# Tuning a minibinder against a DUF3617 family protein

The target was a DUF3617 family protein from Sphingomonadales, or possibly a single domain of it, and the binder was an 83-residue helical miniprotein.

Target sequence: MRLRFAIPLMLVPFSAEAQPAPDLKALQGFAPGAWQVTAIGGQSSSSQCLQDSAALLMGGRPGAQCSFSIIADSADSGTVTYRCSSGRSGRTSIRRDAKGIFTVDAQGLENGHPFQDRSEWRRSGGC

Starting design: SEEFFQDFMEFVLSQEDYLDNIDPLEMFRRFLERRRRRGEGGGARGFDEEKAARTYRRAMERMPDINNPFMAAYIYMAALLAA

Predicted complex (target, then binder):
Amino acid sequence: MRLRFAIPLMLVPFSAEAQPAPDLKALQGFAPGAWQVTAIGGQSSSSQCLQDSAALLMGGRPGAQCSFSIIADSADSGTVTYRCSSGRSGRTSIRRDAKGIFTVDAQGLENGHPFQDRSEWRRSGGC
Amino acid sequence: SEEFFQDFMEFVLSQEDYLDNIDPLEMFRRFLERRRRRGEGGGARGFDEEKAARTYRRAMERMPDINNPFMAAYIYMAALLAA
């Protein structure tokens, strides 16, 4: 008697190979809350509520269903690459400058156009 | 094609020595070798690399402020696609 209930390998074709937002050593001590974001170079400043560190790894850009790969992971700095379902691809280096203060250097492509910016993320409190 | 261009630029972003290496010609050769190992050949068909290299070098002489390896790779790829 052949029982062929081959449970098909569940292929979640889209984000099956997506990694969760990686934990870098430099992000130890990250805390959810309100963060002030200042463009290094003096252009702008804003505030965001963060629930996790993935926003830092995307350079503050909105995005969903992003896959991350770790390139470097040190005590005070880290570098990742990522690709989002929107078609954005990026490389982000972070450095922890002090408790609750990060420098984020983001580069990449969005719809064939290069972007590059640096920002300071400074925790200011709770949301 | 735009897929080829995007694949190359993502390859550049993924290199561990990215910040230490601003020679896009070497990056392109690495990229093509990776494609060959993966059986993805044909992506470099018909490109005139020598003409692209000349075009790239002339462009960089006119933009001496470019010291970002990612932007250098972008300029080289534009030169390659125009060749």

All structures and outcomes here are computed predictions, and none has been checked in the lab.

The starting design lay across a patch of the target's strands. From its first helix, Met9 rested on the target's Leu109, Glu10 reached Arg83 and Ser89, and Leu13 lay over Gly90 and Arg91. In the following loop, Gln15 and Tyr18 met the target's Arg91, and Tyr18 also touched Gln107. Farther along the binder, Asn68 hydrogen-bonded to the target's Gln116, while Phe70, Met71 and Tyr74 of the fourth helix gathered around its Pro114.

Each trial changed the binder's best design so far, the incumbent, and was compared with it.

Trial 1. Glutamine went in place of Arg38, a second-helix residue with no lasting target contact. The variant scored level with the incumbent and was not kept. Gln38 also stayed clear of the target, which probably explains why losing the charge mattered so little.

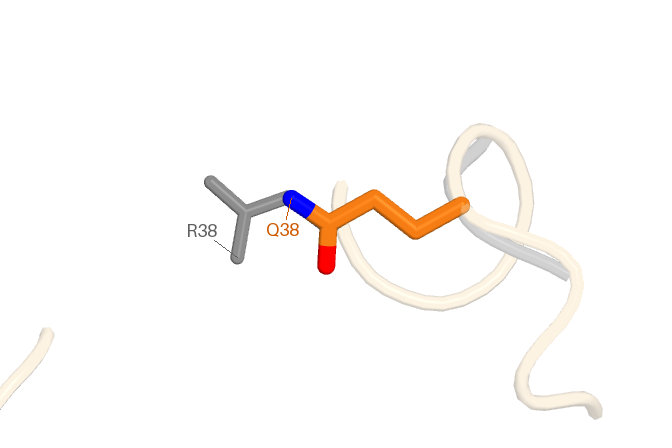
Glutamine (orange) in place of Arg38 (gray), with no target residue, blue in these close-ups, near enough to draw. Each close-up shows one of several predicted models, with close polar atoms joined by dashes; the text counts only contacts that most of the models share.

Trial 2. Aspartate was tried in place of Leu13, which lay against the target's Gly90 and Arg91 and formed a backbone hydrogen bond with the latter. The variant scored below the incumbent and had no reliable docked position. Glycine leaves a strand's surface open for a neighbor to cover, a job that likely suits leucine better than a short, charged side chain.

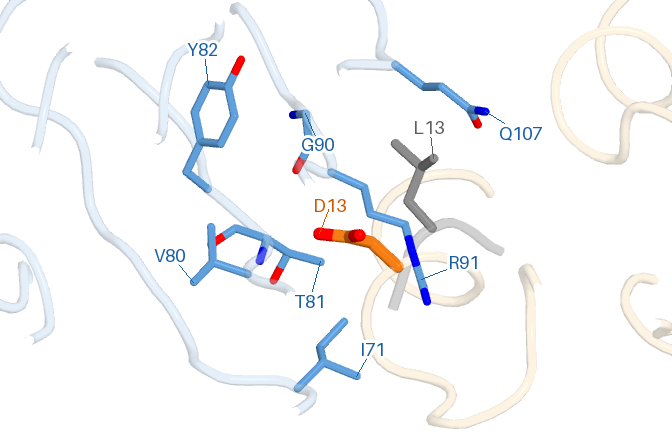
Aspartate in place of Leu13, overlaid on the earlier pose, near the target's Thr81, Gly90 and Arg91.

Trial 3. The fourth helix received tyrosine in place of Met71, which touched the target's Pro114, and arginine in place of Ala72, which made no regular contact. The pair made no appreciable difference and was dropped. Tyr71 lay against Pro114 and Gln116, Arg72 stayed off the target, and the binder's Tyr74 gained a hydrogen bond to the backbone of the target's Gly112. The added contacts brought no net predicted benefit.

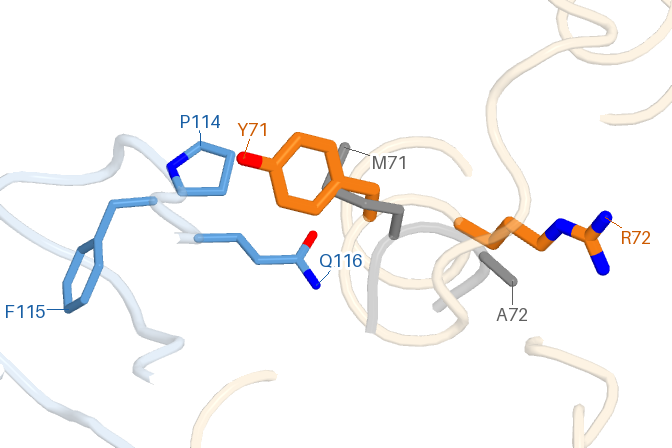
Tyrosine in place of Met71 and arginine in place of Ala72, with the target's Pro114, Phe115 and Gln116.

Trial 4. Next came serine in place of Leu13, the first-helix residue covering the target's Gly90 and Arg91. This change was predicted to destabilize the complex, and the binder could not be placed with confidence. Since neutral serine fell short as aspartate had, the loss of leucine's nonpolar bulk seemed a better explanation than charge alone.

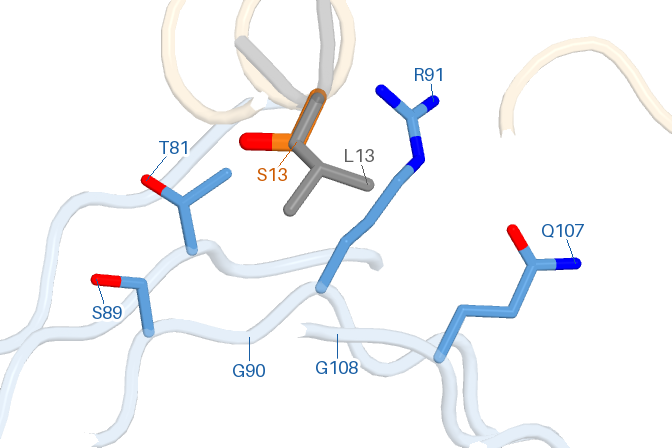
Serine in place of Leu13, overlaid on the earlier pose, near the target's Ser89, Gly90 and Arg91.

Trial 5. Phenylalanine was put in place of Tyr18, a loop residue that leaned on the target's Arg91 and Gln107 and hydrogen-bonded to Gln107. The variant scored far above the incumbent and replaced it. Phe18 kept the packing without the hydrogen bond. Elsewhere, the binder's Phe70 gained contact with Gln107, Met71 met the target's Gln116, and Asn68 traded its hydrogen bond to Gln116 for packing. A partly buried hydroxyl can cost more in lost water contacts than its bond repays, and removing it may have let the binder settle more snugly.

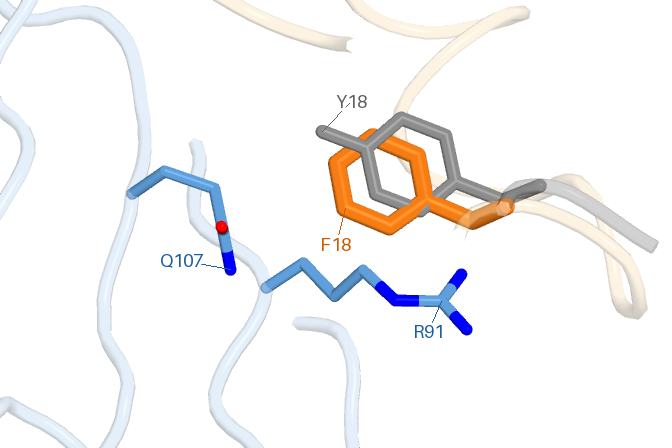
Phenylalanine in place of Tyr18, beside the target's Arg91 and Gln107.

Trial 6. Aspartate went in place of Asn68, a loop residue that now hydrogen-bonded to the target's Gln107 and rested against Gln116. The change was predicted to destabilize the complex sharply. Asp68 bonded to Gln116 instead of Gln107, and the binder's Met71 lost its contact with Gln116. The two side chains are nearly the same shape, but aspartate is charged and cannot donate a hydrogen bond, which may have upset the arrangement between the glutamines.

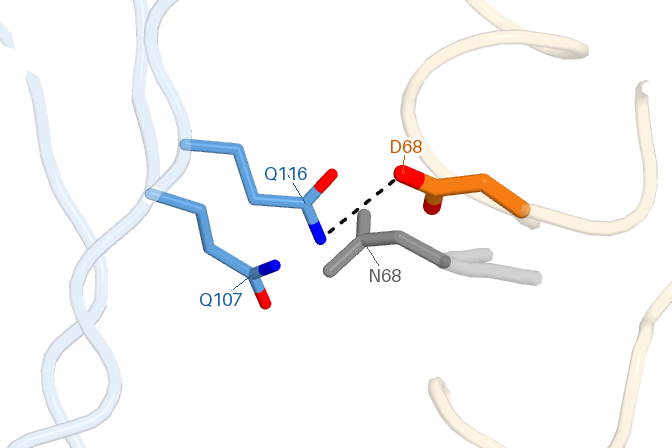
Aspartate in place of Asn68, with the target's Gln107 and Gln116.

Trial 7. The first helix took glutamate in place of Gln6, which only grazed the target's Gly87 and Ser89. The result scored far below the incumbent, with no dependable binding pose. Such light contacts do not explain so large a drop. Possibly an extra negative charge was unwelcome beside the binder's own Asp7 and Glu10.

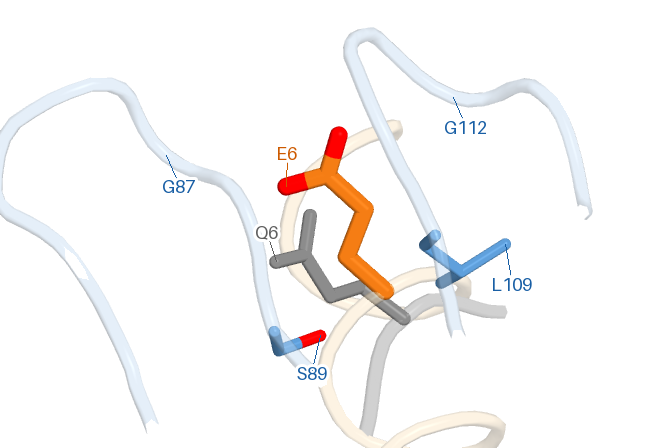
Glutamate in place of Gln6, near the target's Gly87, Ser89, Leu109 and Gly112.

Trial 8. This trial combined isoleucine in place of Met9, which rested on the target's Leu109, with glutamate in place of Arg34, a second-helix residue away from the interface. Together they scored above the incumbent, and both were carried forward. Ile9 still met Leu109, and Glu34 made no stable contact. A stiffer nonpolar side chain may suit Leu109, or the glutamate may have eased repulsion in the binder's arginine-rich second helix, but neither change was tested alone.

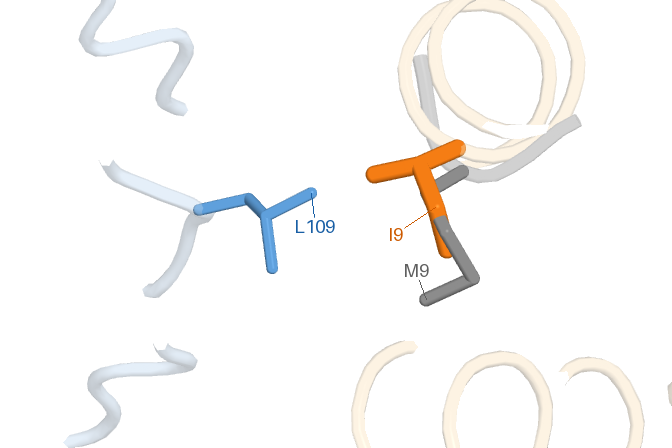
Isoleucine in place of Met9, next to the target's Leu109.

Trial 9. Tyrosine was tried by itself in place of Met71, which by now lay against the target's Gln116. A large destabilization was predicted, and the binder's placement became uncertain. The same change had been tolerated in trial 3, but alongside Arg72 and before the changes at positions 9, 18 and 34. Its effect apparently depended on context, and the current interface may have had less room for a rigid ring.

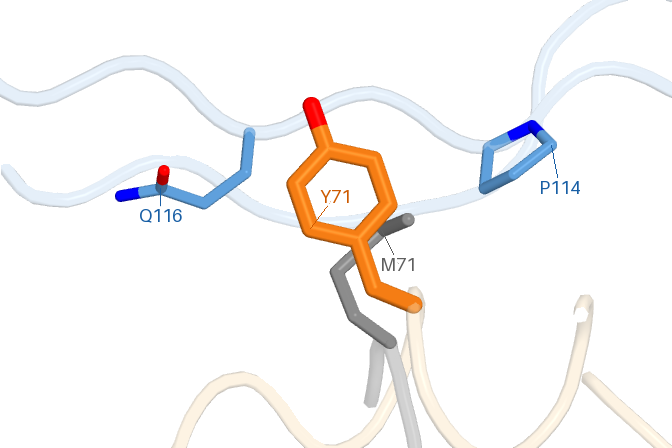
Tyrosine in place of Met71, near the target's Pro114 and Gln116.

Trial 10. Leucine went in place of Phe18, which touched the target's Arg91 and Gln107, and asparagine in place of Phe70, which covered Gln107, Gly108 and Pro114. The variant scored far below the incumbent and gave no trustworthy pose. Losing both flat rings around Gln107 probably removed much of the packing, though the cost could not be divided between them.

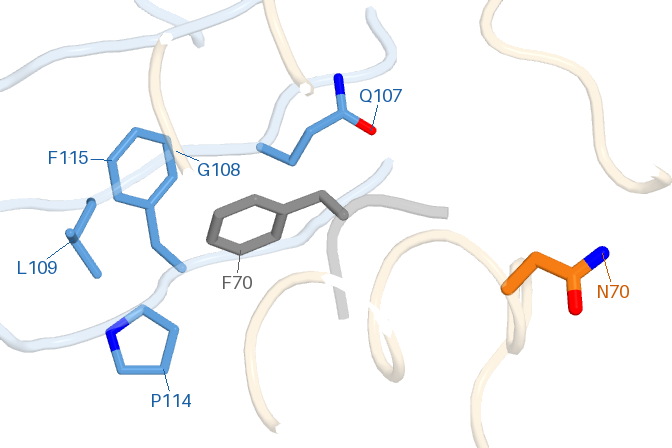
Asparagine in place of Phe70, overlaid on the earlier pose, near the target's Gln107, Gly108 and Pro114.

Trial 11. Alanine was put in place of Glu10, which formed a salt bridge with the target's Arg83 and both touched and hydrogen-bonded to Ser89. This was predicted to destabilize the complex greatly, leaving no well-defined docking. A methyl group offers neither charge nor hydrogen bonds, so the first helix likely lost a polar anchor.

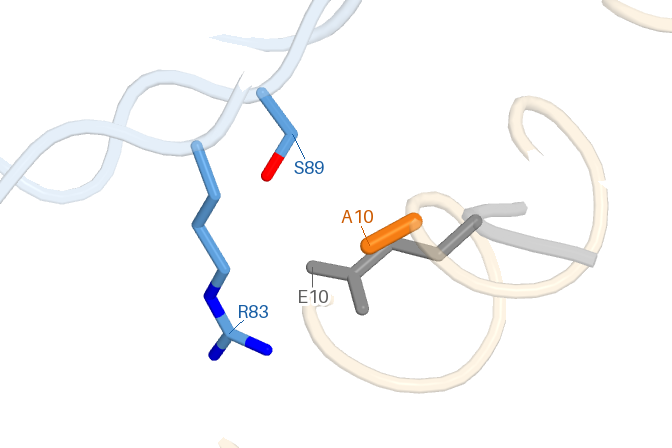
Alanine in place of Glu10, with the target's Arg83 and Ser89.

Trial 12. The fourth helix received alanine in place of Phe70, whose ring lay over the target's Gln107, Gly108 and Pro114. The score fell far below the incumbent's. Ala70 merely brushed Gln107, Gly108 and Leu109, and the binder's Gln6 and Glu10 lost their hold on the target's Ser89. A new salt bridge from the binder's Asp7 to Arg83, and packing of its Tyr74 on Gly112, did not compensate. The ring seemed both to fill the space over Gly108 and to keep the rest of the binder aligned.

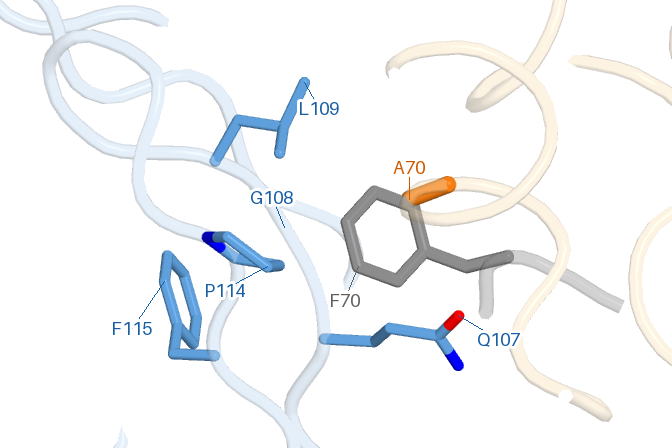
Alanine in place of Phe70, near the target's Gln107, Gly108, Leu109 and Pro114.

Trial 13. Histidine in place of Leu13 was paired with tryptophan in place of Phe18. The leucine had lain along the target's Ser89, Gly90 and Arg91, and the phenylalanine against Arg91 and Gln107. The pair scored far below the incumbent, and no convincing pose emerged. Histidine's polarity would fit the earlier results at position 13, but tryptophan's bulk could also have been responsible.

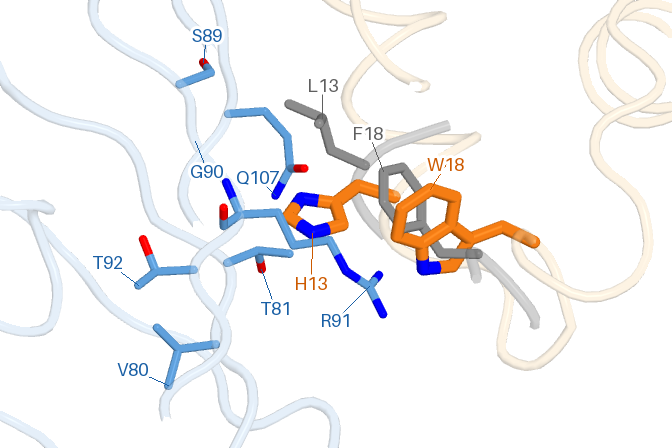
Histidine in place of Leu13 and tryptophan in place of Phe18, overlaid on the earlier pose, near the target's Gly90, Arg91 and Gln107.

Trial 14. Threonine went in place of Glu16, a loop residue that skimmed the target's Ile71 and Arg91, and glutamine in place of Phe70, which sat on Gln107, Gly108 and Pro114. Strong destabilization was predicted, with the binder's position unresolved. Given trial 12, losing the ring was a plausible cause, although a contribution from Thr16 could not be excluded.

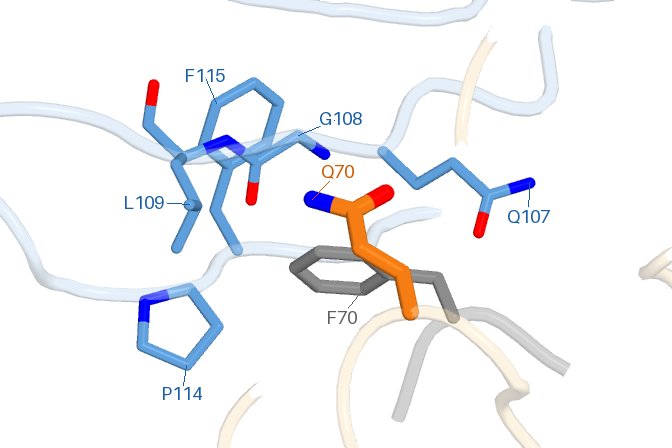
Glutamine in place of Phe70, near the target's Gln107, Gly108 and Pro114.

Trial 15. Glutamate was tried in place of Leu19, a loop residue without a consistent target contact. The change was predicted to stabilize the complex, and the variant became the incumbent. Glu19 sat close to the target's Asp105, a meeting of like charges that does not explain the gain. Removing an exposed greasy side chain may have helped, as may the target's positively charged Arg91 nearby, though no salt bridge appeared.

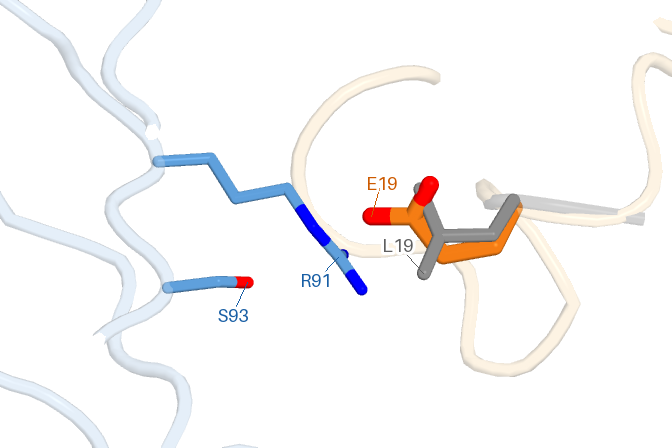
Glutamate in place of Leu19, with the target's Arg91 and Ser93.

Trial 16. The third helix took glutamate in place of Arg62, which had no persistent contact with the target. The score was essentially unchanged, and the incumbent stayed. Glu62 was also out of contact, so the charge reversal was presumably too remote to matter.

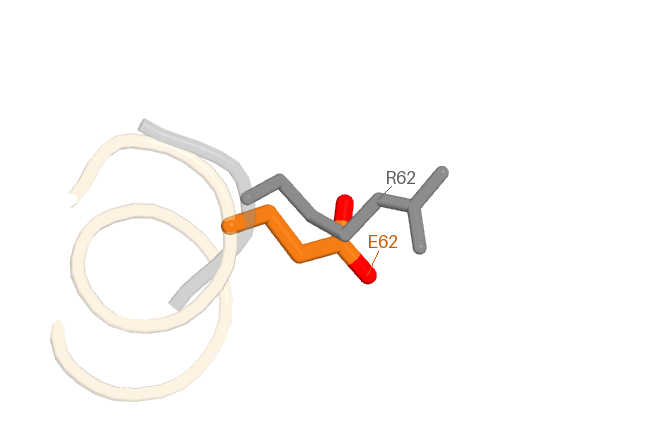
Glutamate in place of Arg62, with no target residue near enough to draw.

Trial 17. Leucine went in place of Phe70, which covered the target's Gln107, Gly108 and Pro114, together with tyrosine in place of Met71, which touched Gln116. The variant scored below the incumbent. Leu70 reached the same residues as the ring had, while Tyr71 lay on Pro114 and the binder's Asn68 lost its packing on Gln116. In the first helix, Gln6 gained a hydrogen bond to the backbone of the target's Gly87, Glu10 packed against Arg83, and Leu13 against Ser89. Leucine may have been a partial stand-in for phenylalanine, but the two effects could not be separated.

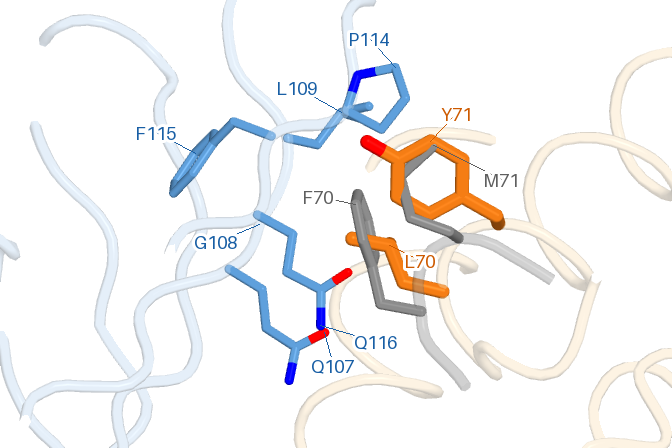
Leucine in place of Phe70 and tyrosine in place of Met71, near the target's Gln107, Gly108, Pro114 and Gln116.

The best design overall came from trial 15. It carried isoleucine in place of Met9, phenylalanine in place of Tyr18, glutamate in place of Leu19 and glutamate in place of Arg34. It scored far above the starting design, and its interface was predicted with confidence.

Final design: SEEFFQDFIEFVLSQEDFEDNIDPLEMFRRFLEERRRRGEGGGARGFDEEKAARTYRRAMERMPDINNPFMAAYIYMAALLAA

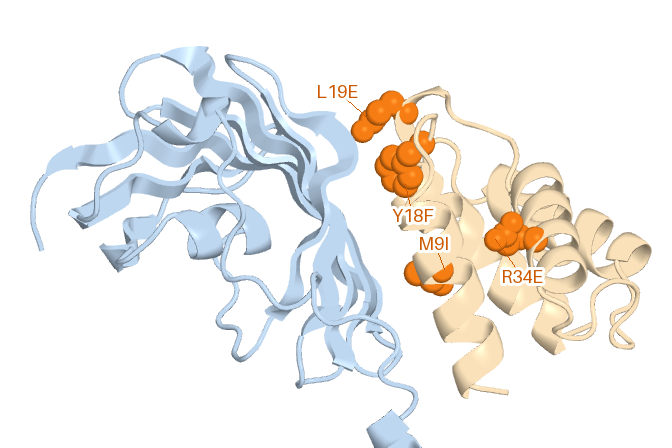
The final complex, with the target in pale blue, the binder in pale orange and the side chains that differ from the start as orange spheres.

Against this target, the predictions favor nonpolar cover over the strand glycines: leucine at binder position 13 over Gly90, and phenylalanine at 70 over Gly108 and Pro114. They favor another phenylalanine at 18, without a hydroxyl, against the target's Arg91 and Gln107. Around these, the best model had the binder's Ile9 and Tyr74 on Leu109 and its flexible Met71 on Gln116.

Among the polar positions, the predictions favor glutamate at 10 for the target's Arg83 and Ser89, and neutral amides at 6 and 68 for Ser89 and Gln107. Glutamate was also preferred to leucine at 19, for unclear reasons, while the changes at 38 and 62 made little difference. The things to avoid, by these predictions, are small or polar side chains at 13 and 70, negative charge at 6 or 68, loss of the acid at 10, and tyrosine at 71 in the improved interface.